# A nanobody against a halobacterial DUF3006 protein

The surface this nanobody covers has two parts: a helix with exposed leucines among its charged side chains, and a neighbouring patch of strands and loops rich in acidic residues. Both belong to a DUF3006 domain-containing protein from Halobacteria.

Target: MDGTYTGVIDRIEDGGIAVILLEENEQVIEQVDVPADRLPEPAQTDGGVLSVTFEEGEITSIEYRPDATRDRRESAQAKLDRLSEKLSDREE

Starting binder: QVQLQESGGGLVQPGGSLRLSCIASGRNFSIVVAGWFRQVPGKERTFVSGIIWSSGSTYYVNSVKGRFTISRDRAKNTVYLQMNSLKPEDTAVYYCAADITGSPDTYWGQGTQVTVSS

At the start, binder Val32, Val33, Ile52 and Tyr59 lie along the helix between target Ala76 and Leu80, with framework aromatics further along. Binder Asn28 rests on target Val28, and binder Arg74 pairs with target Asp46. Numbering is sequential along each chain and follows no antibody scheme. All structures and changes in binding described here are computed, not measured.

## The three loops and their footholds

In round 1, Trp53Phe and Thr101Tyr together give a predicted affinity that is severely compromised. Binder Trp53 has no stable contact, and Thr101 only grazes target Glu23, Glu26 and Arg72. The variant cannot be placed reliably, so contacts offer no explanation, and the starting design remains the running best.

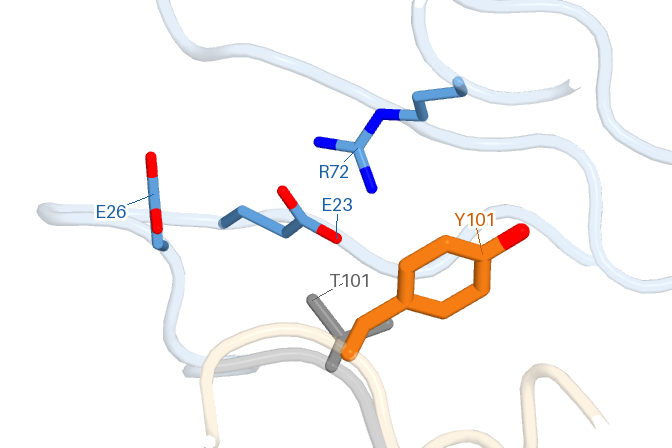
Thr101Tyr, laid onto the earlier pose, near target Glu23, Glu26 and Arg72, with the old side chain gray, the new one orange and the target's residues blue. Each close-up shows one of several predicted models, with close polar atoms joined by dashes; the text counts only contacts that most of the models share.

The Tyr59Trp variant of round 2 shows reduced predicted binding. The tyrosine hydrogen-bonds to target Gln77 and lies against Leu80, while tryptophan keeps only the leucine contact. The larger ring seems to offer nothing in return for the lost bond.

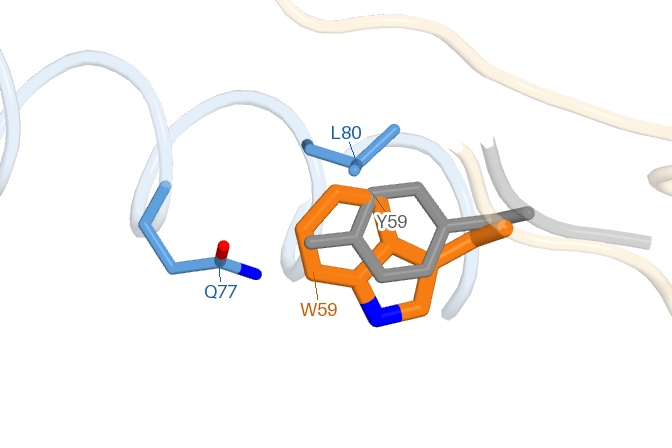
Tyr59Trp beside target Gln77 and Leu80.

Modelled binding under Gly50Ser and Tyr59Asp, in round 3, is badly impaired, and no dependable pose emerges. Both binder positions border target Leu80. Burying a carboxylate against a leucine would be costly, though the serine could also be responsible.

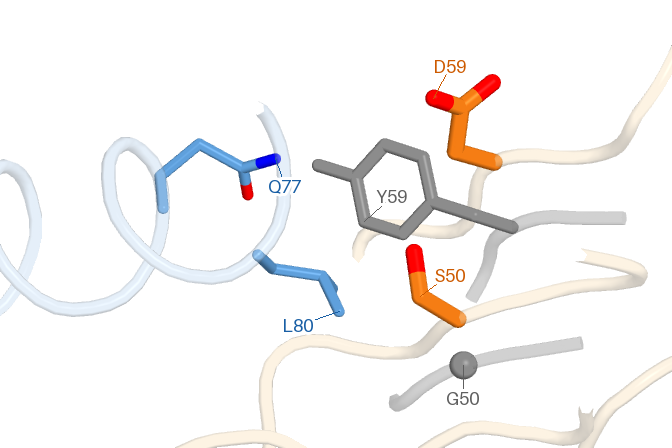
Tyr59Asp and Gly50Ser with target Gln77 and Leu80.

Round 4, Phe29Pro, is one to drop, with far weaker predicted binding. The phenylalanine only brushes target Val28, and the variant's placement is uncertain. Proline may distort CDR1 by restricting its backbone and removing a ring that supports the loop.

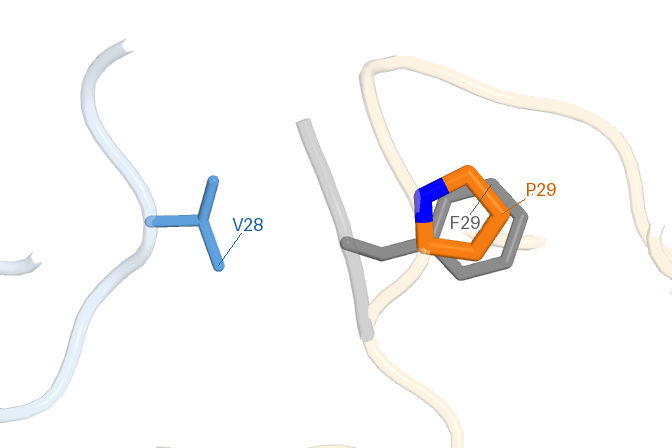
Phe29Pro, laid onto the earlier pose, near target Val28.

Introduced together in round 5, Ser30Arg and Tyr59Ile improve predicted affinity, and both are carried forward. Where serine hardly reaches the strands, arginine lies across target Val8 and Leu21 and forms a salt bridge with Glu23, despite the nearby positive charge of target Arg72. Isoleucine stays on target Leu80 and gives up the Gln77 hydrogen bond. Neither substitution can be credited alone.

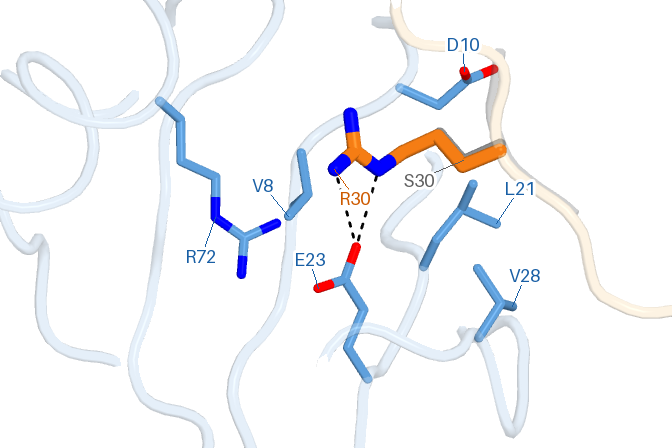
Ser30Arg among target Val8, Leu21, Glu23 and Arg72.

## The strands and the Glu26 loop

Round 6, with Arg30Ile and Thr101Tyr, shows greatly reduced predicted binding. Isoleucine still touches target Leu21 but cannot form the Glu23 salt bridge. Tyrosine gains a hydrogen bond to target Arg72, yet binder positions 101 and 102 both lose theirs to the backbone of target Glu26. The new contacts apparently fail to cover these losses.

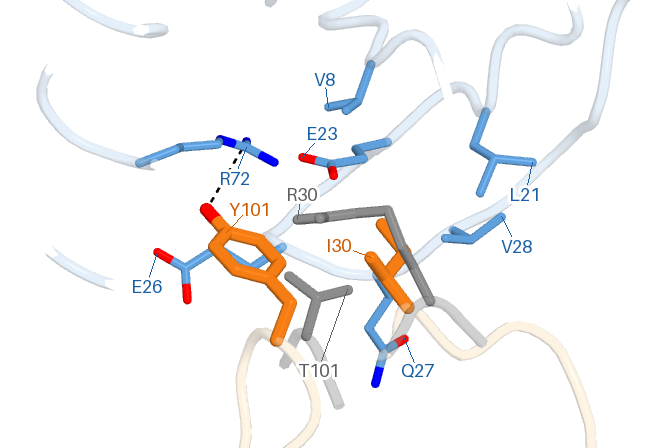
Arg30Ile and Thr101Tyr with target Leu21, Glu23, Glu26 and Arg72.

Under Thr101Gln alone, in round 7, predicted binding is improved, and this becomes the running best. The contacts do not explain why: threonine bonds to the backbone of target Glu26, whereas glutamine here only skims Glu23, Glu26 and Arg72. A flexible, neutral amide may suit these mixed charges, and later models do show it bonding to that same backbone.

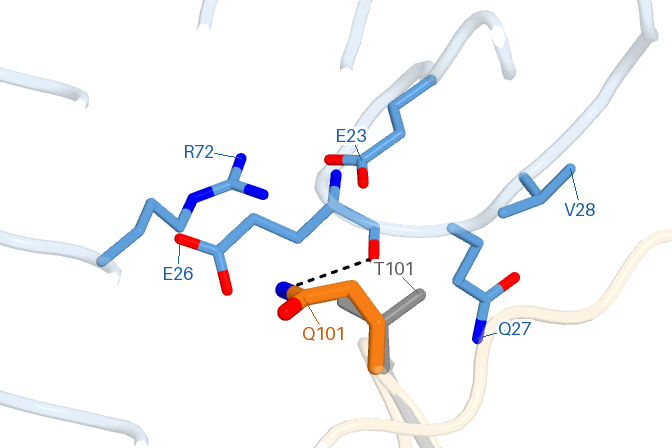
Thr101Gln beside target Glu23, Glu26 and Arg72.

Round 8 combines Asn28Ile, Val32Tyr, Gln101Arg and Gly102Gln: a drop, expected to bind far worse. Binder positions 28 and 102 lose their hydrogen bonds to target Ile29 and Gln27, and Arg101 makes little contact. Tyr32 leaves the helix to bond with target Glu23 and Arg72, while binder Arg30 switches from Glu23 to Asp10. Any of these shifts could contribute.

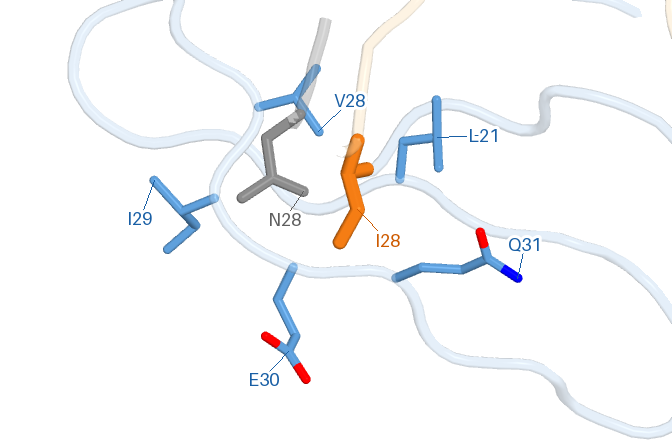
Asn28Ile along target Val28, Ile29, Glu30 and Gln31.

In round 9, Arg30Trp, Ile59Tyr, Gln101Arg and Thr106Val give a modelled affinity that is compromised. Tryptophan covers target Val8 and Leu21 and bonds to Asp10, while the Glu23 salt bridge passes to binder Arg101, close to target Arg72. Tyr59 regains target Gln77, and Val106, like threonine, scarcely reaches Leu83. Supplying the charge from CDR3 may be a poor exchange, though no substitution is isolated.

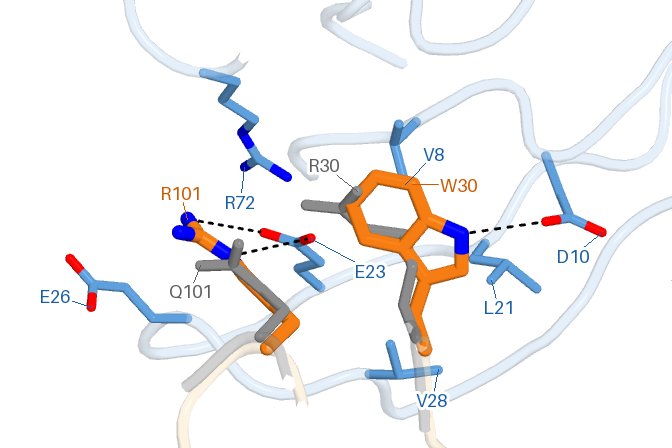
Arg30Trp and Gln101Arg with target Val8, Asp10, Leu21, Glu23 and Arg72.

## Along the helix and its flanks

The round 10 variant, carrying Ser55Phe, Ser57Asp, Asp99Ala and Thr106Leu, shows improved predicted binding, and all four join the running best. Neither CDR2 serine has a lasting contact, but Phe55 now nestles against target Gly47, Thr69 and Arg73, and Asp57 pairs with the charge of Arg73. In CDR3, Ala99 and Leu106 turn glancing contacts into packing against target Lys79 and Leu83, although binder Phe37 leaves Leu83. Broader coverage of the helix plausibly explains the joint gain.

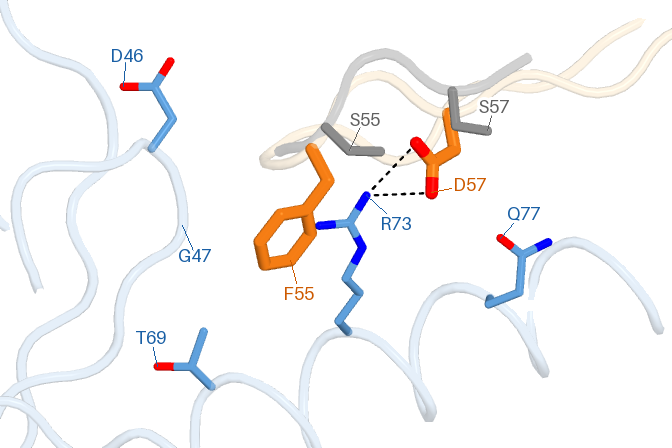
Ser55Phe and Ser57Asp with target Gly47, Thr69 and Arg73.

Predicted binding under Asn28Asp, Arg30Ser, Asp57Arg and Leu106His, in round 11, is heavily impaired. Asp28 loses the bond to the backbone of target Ile29, and Ser30 withdraws from Val8 and Glu23. Arg57 trades the salt bridge with target Arg73 for a hydrogen bond to Gln77, while His106 stays on Leu83. Binder Glu44 also parts from target Arg90, so lost charge pairing is a likely cause.

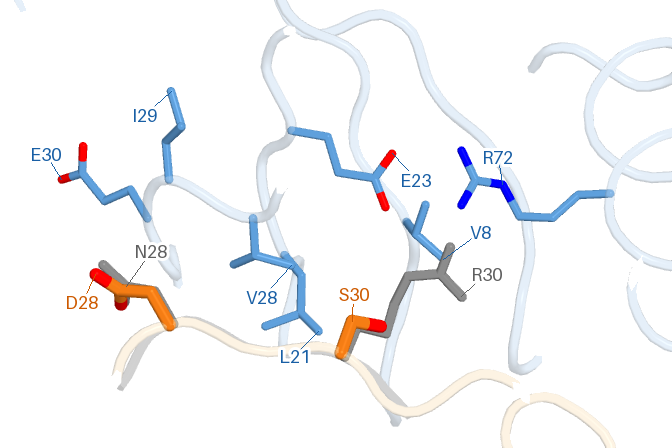
Arg30Ser and Asn28Asp with target Val8, Glu23, Val28 and Ile29.

Round 12, with Asn28Phe, Phe55Ser, Ile59Tyr and Ala99Arg, is a drop, predicted to bind worse. Phe28 spreads over target Val28 to Glu30 but has no backbone hydrogen bond. Ser55 vacates the patch by target Arg73, and binder Asp57 loses its salt bridge there. Tyr59 exchanges target Asp81 and Ser84 for Gln77, and Arg99 sits on the like-charged Lys79. The loosened CDR2 grip may account for part of the decline.

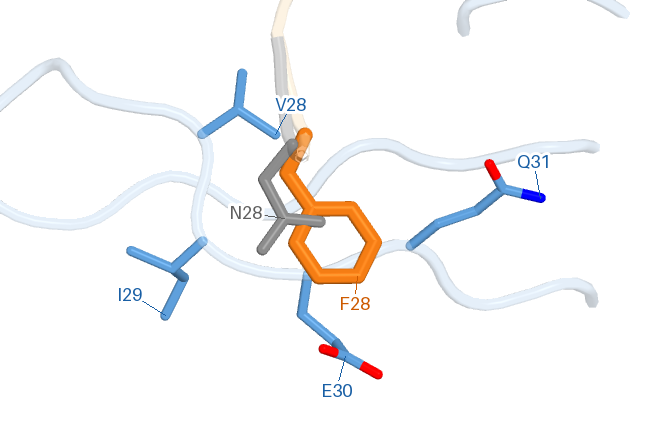
Asn28Phe along target Val28, Ile29 and Glu30.

## CDR3 at the acidic loop

Introduced alone in round 13, Gly102Leu sharply lowers predicted affinity. The glycine's backbone hydrogen-bonds to target Gln27, whereas leucine leans on Glu26 without that bond. A side chain here probably prevents the close approach of the two loops.

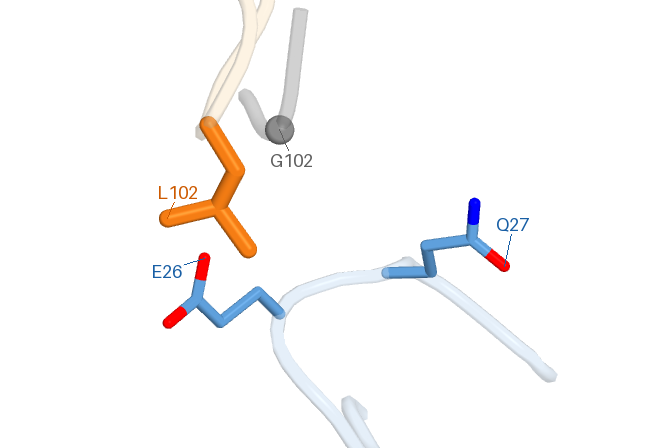
Gly102Leu beside target Glu26 and Gln27.

The Gln101Lys variant of round 14 shows much reduced predicted binding. Lysine forms a salt bridge with target Glu26, but gives up the bond to its backbone and approaches target Arg72. Repulsion may outweigh the pairing, so an acidic patch need not welcome every positive charge.

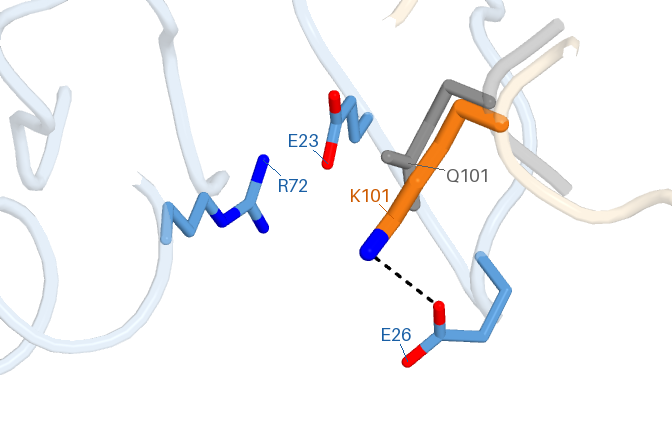
Gln101Lys among target Glu23, Glu26 and Arg72.

Under Gly102Arg, in round 15, modelled binding is strongly impaired. Arginine lies along target Asn25, Glu26 and Gln27 and bonds to the Asn25 backbone, but glycine's bond to Gln27 is gone. As with leucine and glutamine, added contacts seem unable to replace it.

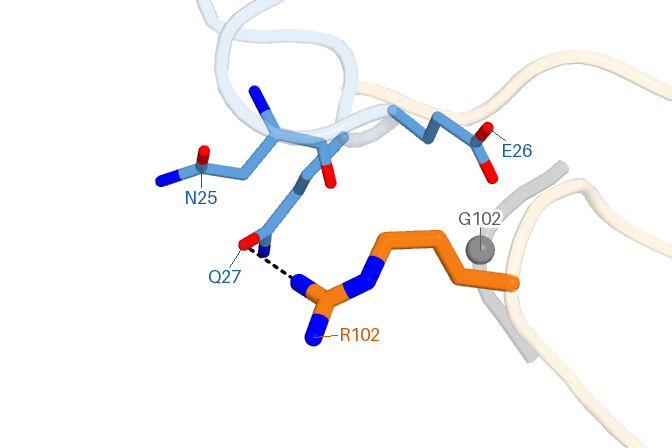
Gly102Arg along target Asn25, Glu26 and Gln27.

## Around target Leu80

Round 16, Ile59Val, brings no clear gain or loss in predicted binding, and isoleucine stays. Valine keeps target Leu80 while letting go of Asp81 and Ser84, which suggests that the leucine is the more important contact.

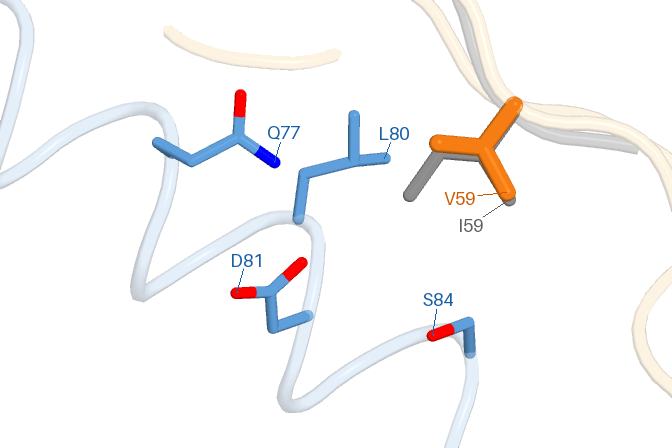
Ile59Val with target Leu80, Asp81 and Ser84.

In round 17, Val33Gly and Ile52Leu give a predicted affinity that is greatly compromised. Leu52 touches target Ala76, Gln77 and Leu80 just as isoleucine does, but Gly33 abandons the valine's hold on Ala76, Lys79 and Leu80. Binder Val32 and Asn28 also lose contacts. The missing valine is the likelier cause, although it is not tested separately.

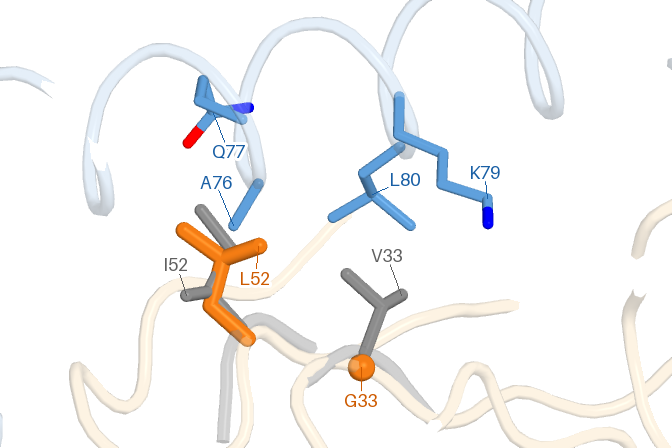
Ile52Leu and Val33Gly with target Ala76, Gln77, Lys79 and Leu80.

## The whole interface

The best design is that of round 10, carrying Ser30Arg, Ser55Phe, Ser57Asp, Tyr59Ile, Asp99Ala, Thr101Gln and Thr106Leu. It is predicted to bind far better than the start, with a confidently modelled interface.

Final binder: QVQLQESGGGLVQPGGSLRLSCIASGRNFRIVVAGWFRQVPGKERTFVSGIIWSFGDTIYVNSVKGRFTISRDRAKNTVYLQMNSLKPEDTAVYYCAAAIQGSPDLYWGQGTQVTVSS

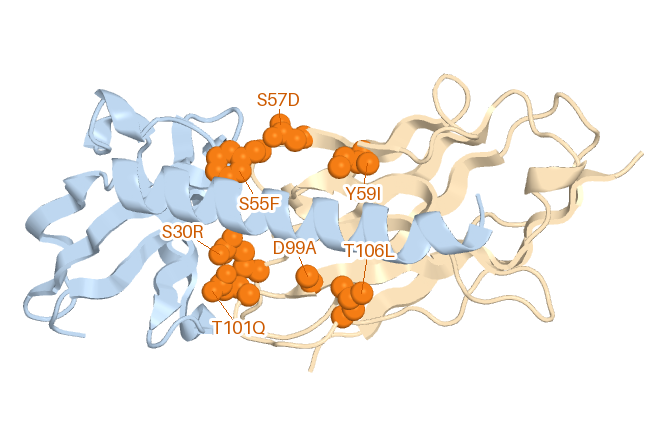
The final complex, with the target pale blue, the binder pale orange and side chains that differ from the start as orange spheres.

Along the target helix, the predictions favor nonpolar packing from Ala76 to Leu83: binder Val33 and Ile52 at the centre, isoleucine or valine at 59, alanine at 99 and leucine at 106. Around target Arg73, they favor phenylalanine at binder position 55 and aspartate at 57. The choices at 55, 57, 99 and 106 are supported only as a group. Framework Arg74 and Glu44 add salt bridges to target Asp46 and Arg90.

On the strands and acidic loop, the predictions favor binder Arg30, which combines packing on target Val8 and Leu21 with a charge for Glu23. Hydrogen bonds complete this side, from binder Asn28, a neutral Gln101 and the backbone of Gly102. They weigh against a side chain at 102, a positive charge or tyrosine at 101, proline at 29, tryptophan at 59 and, less certainly, glycine at 33 or aspartate at 59.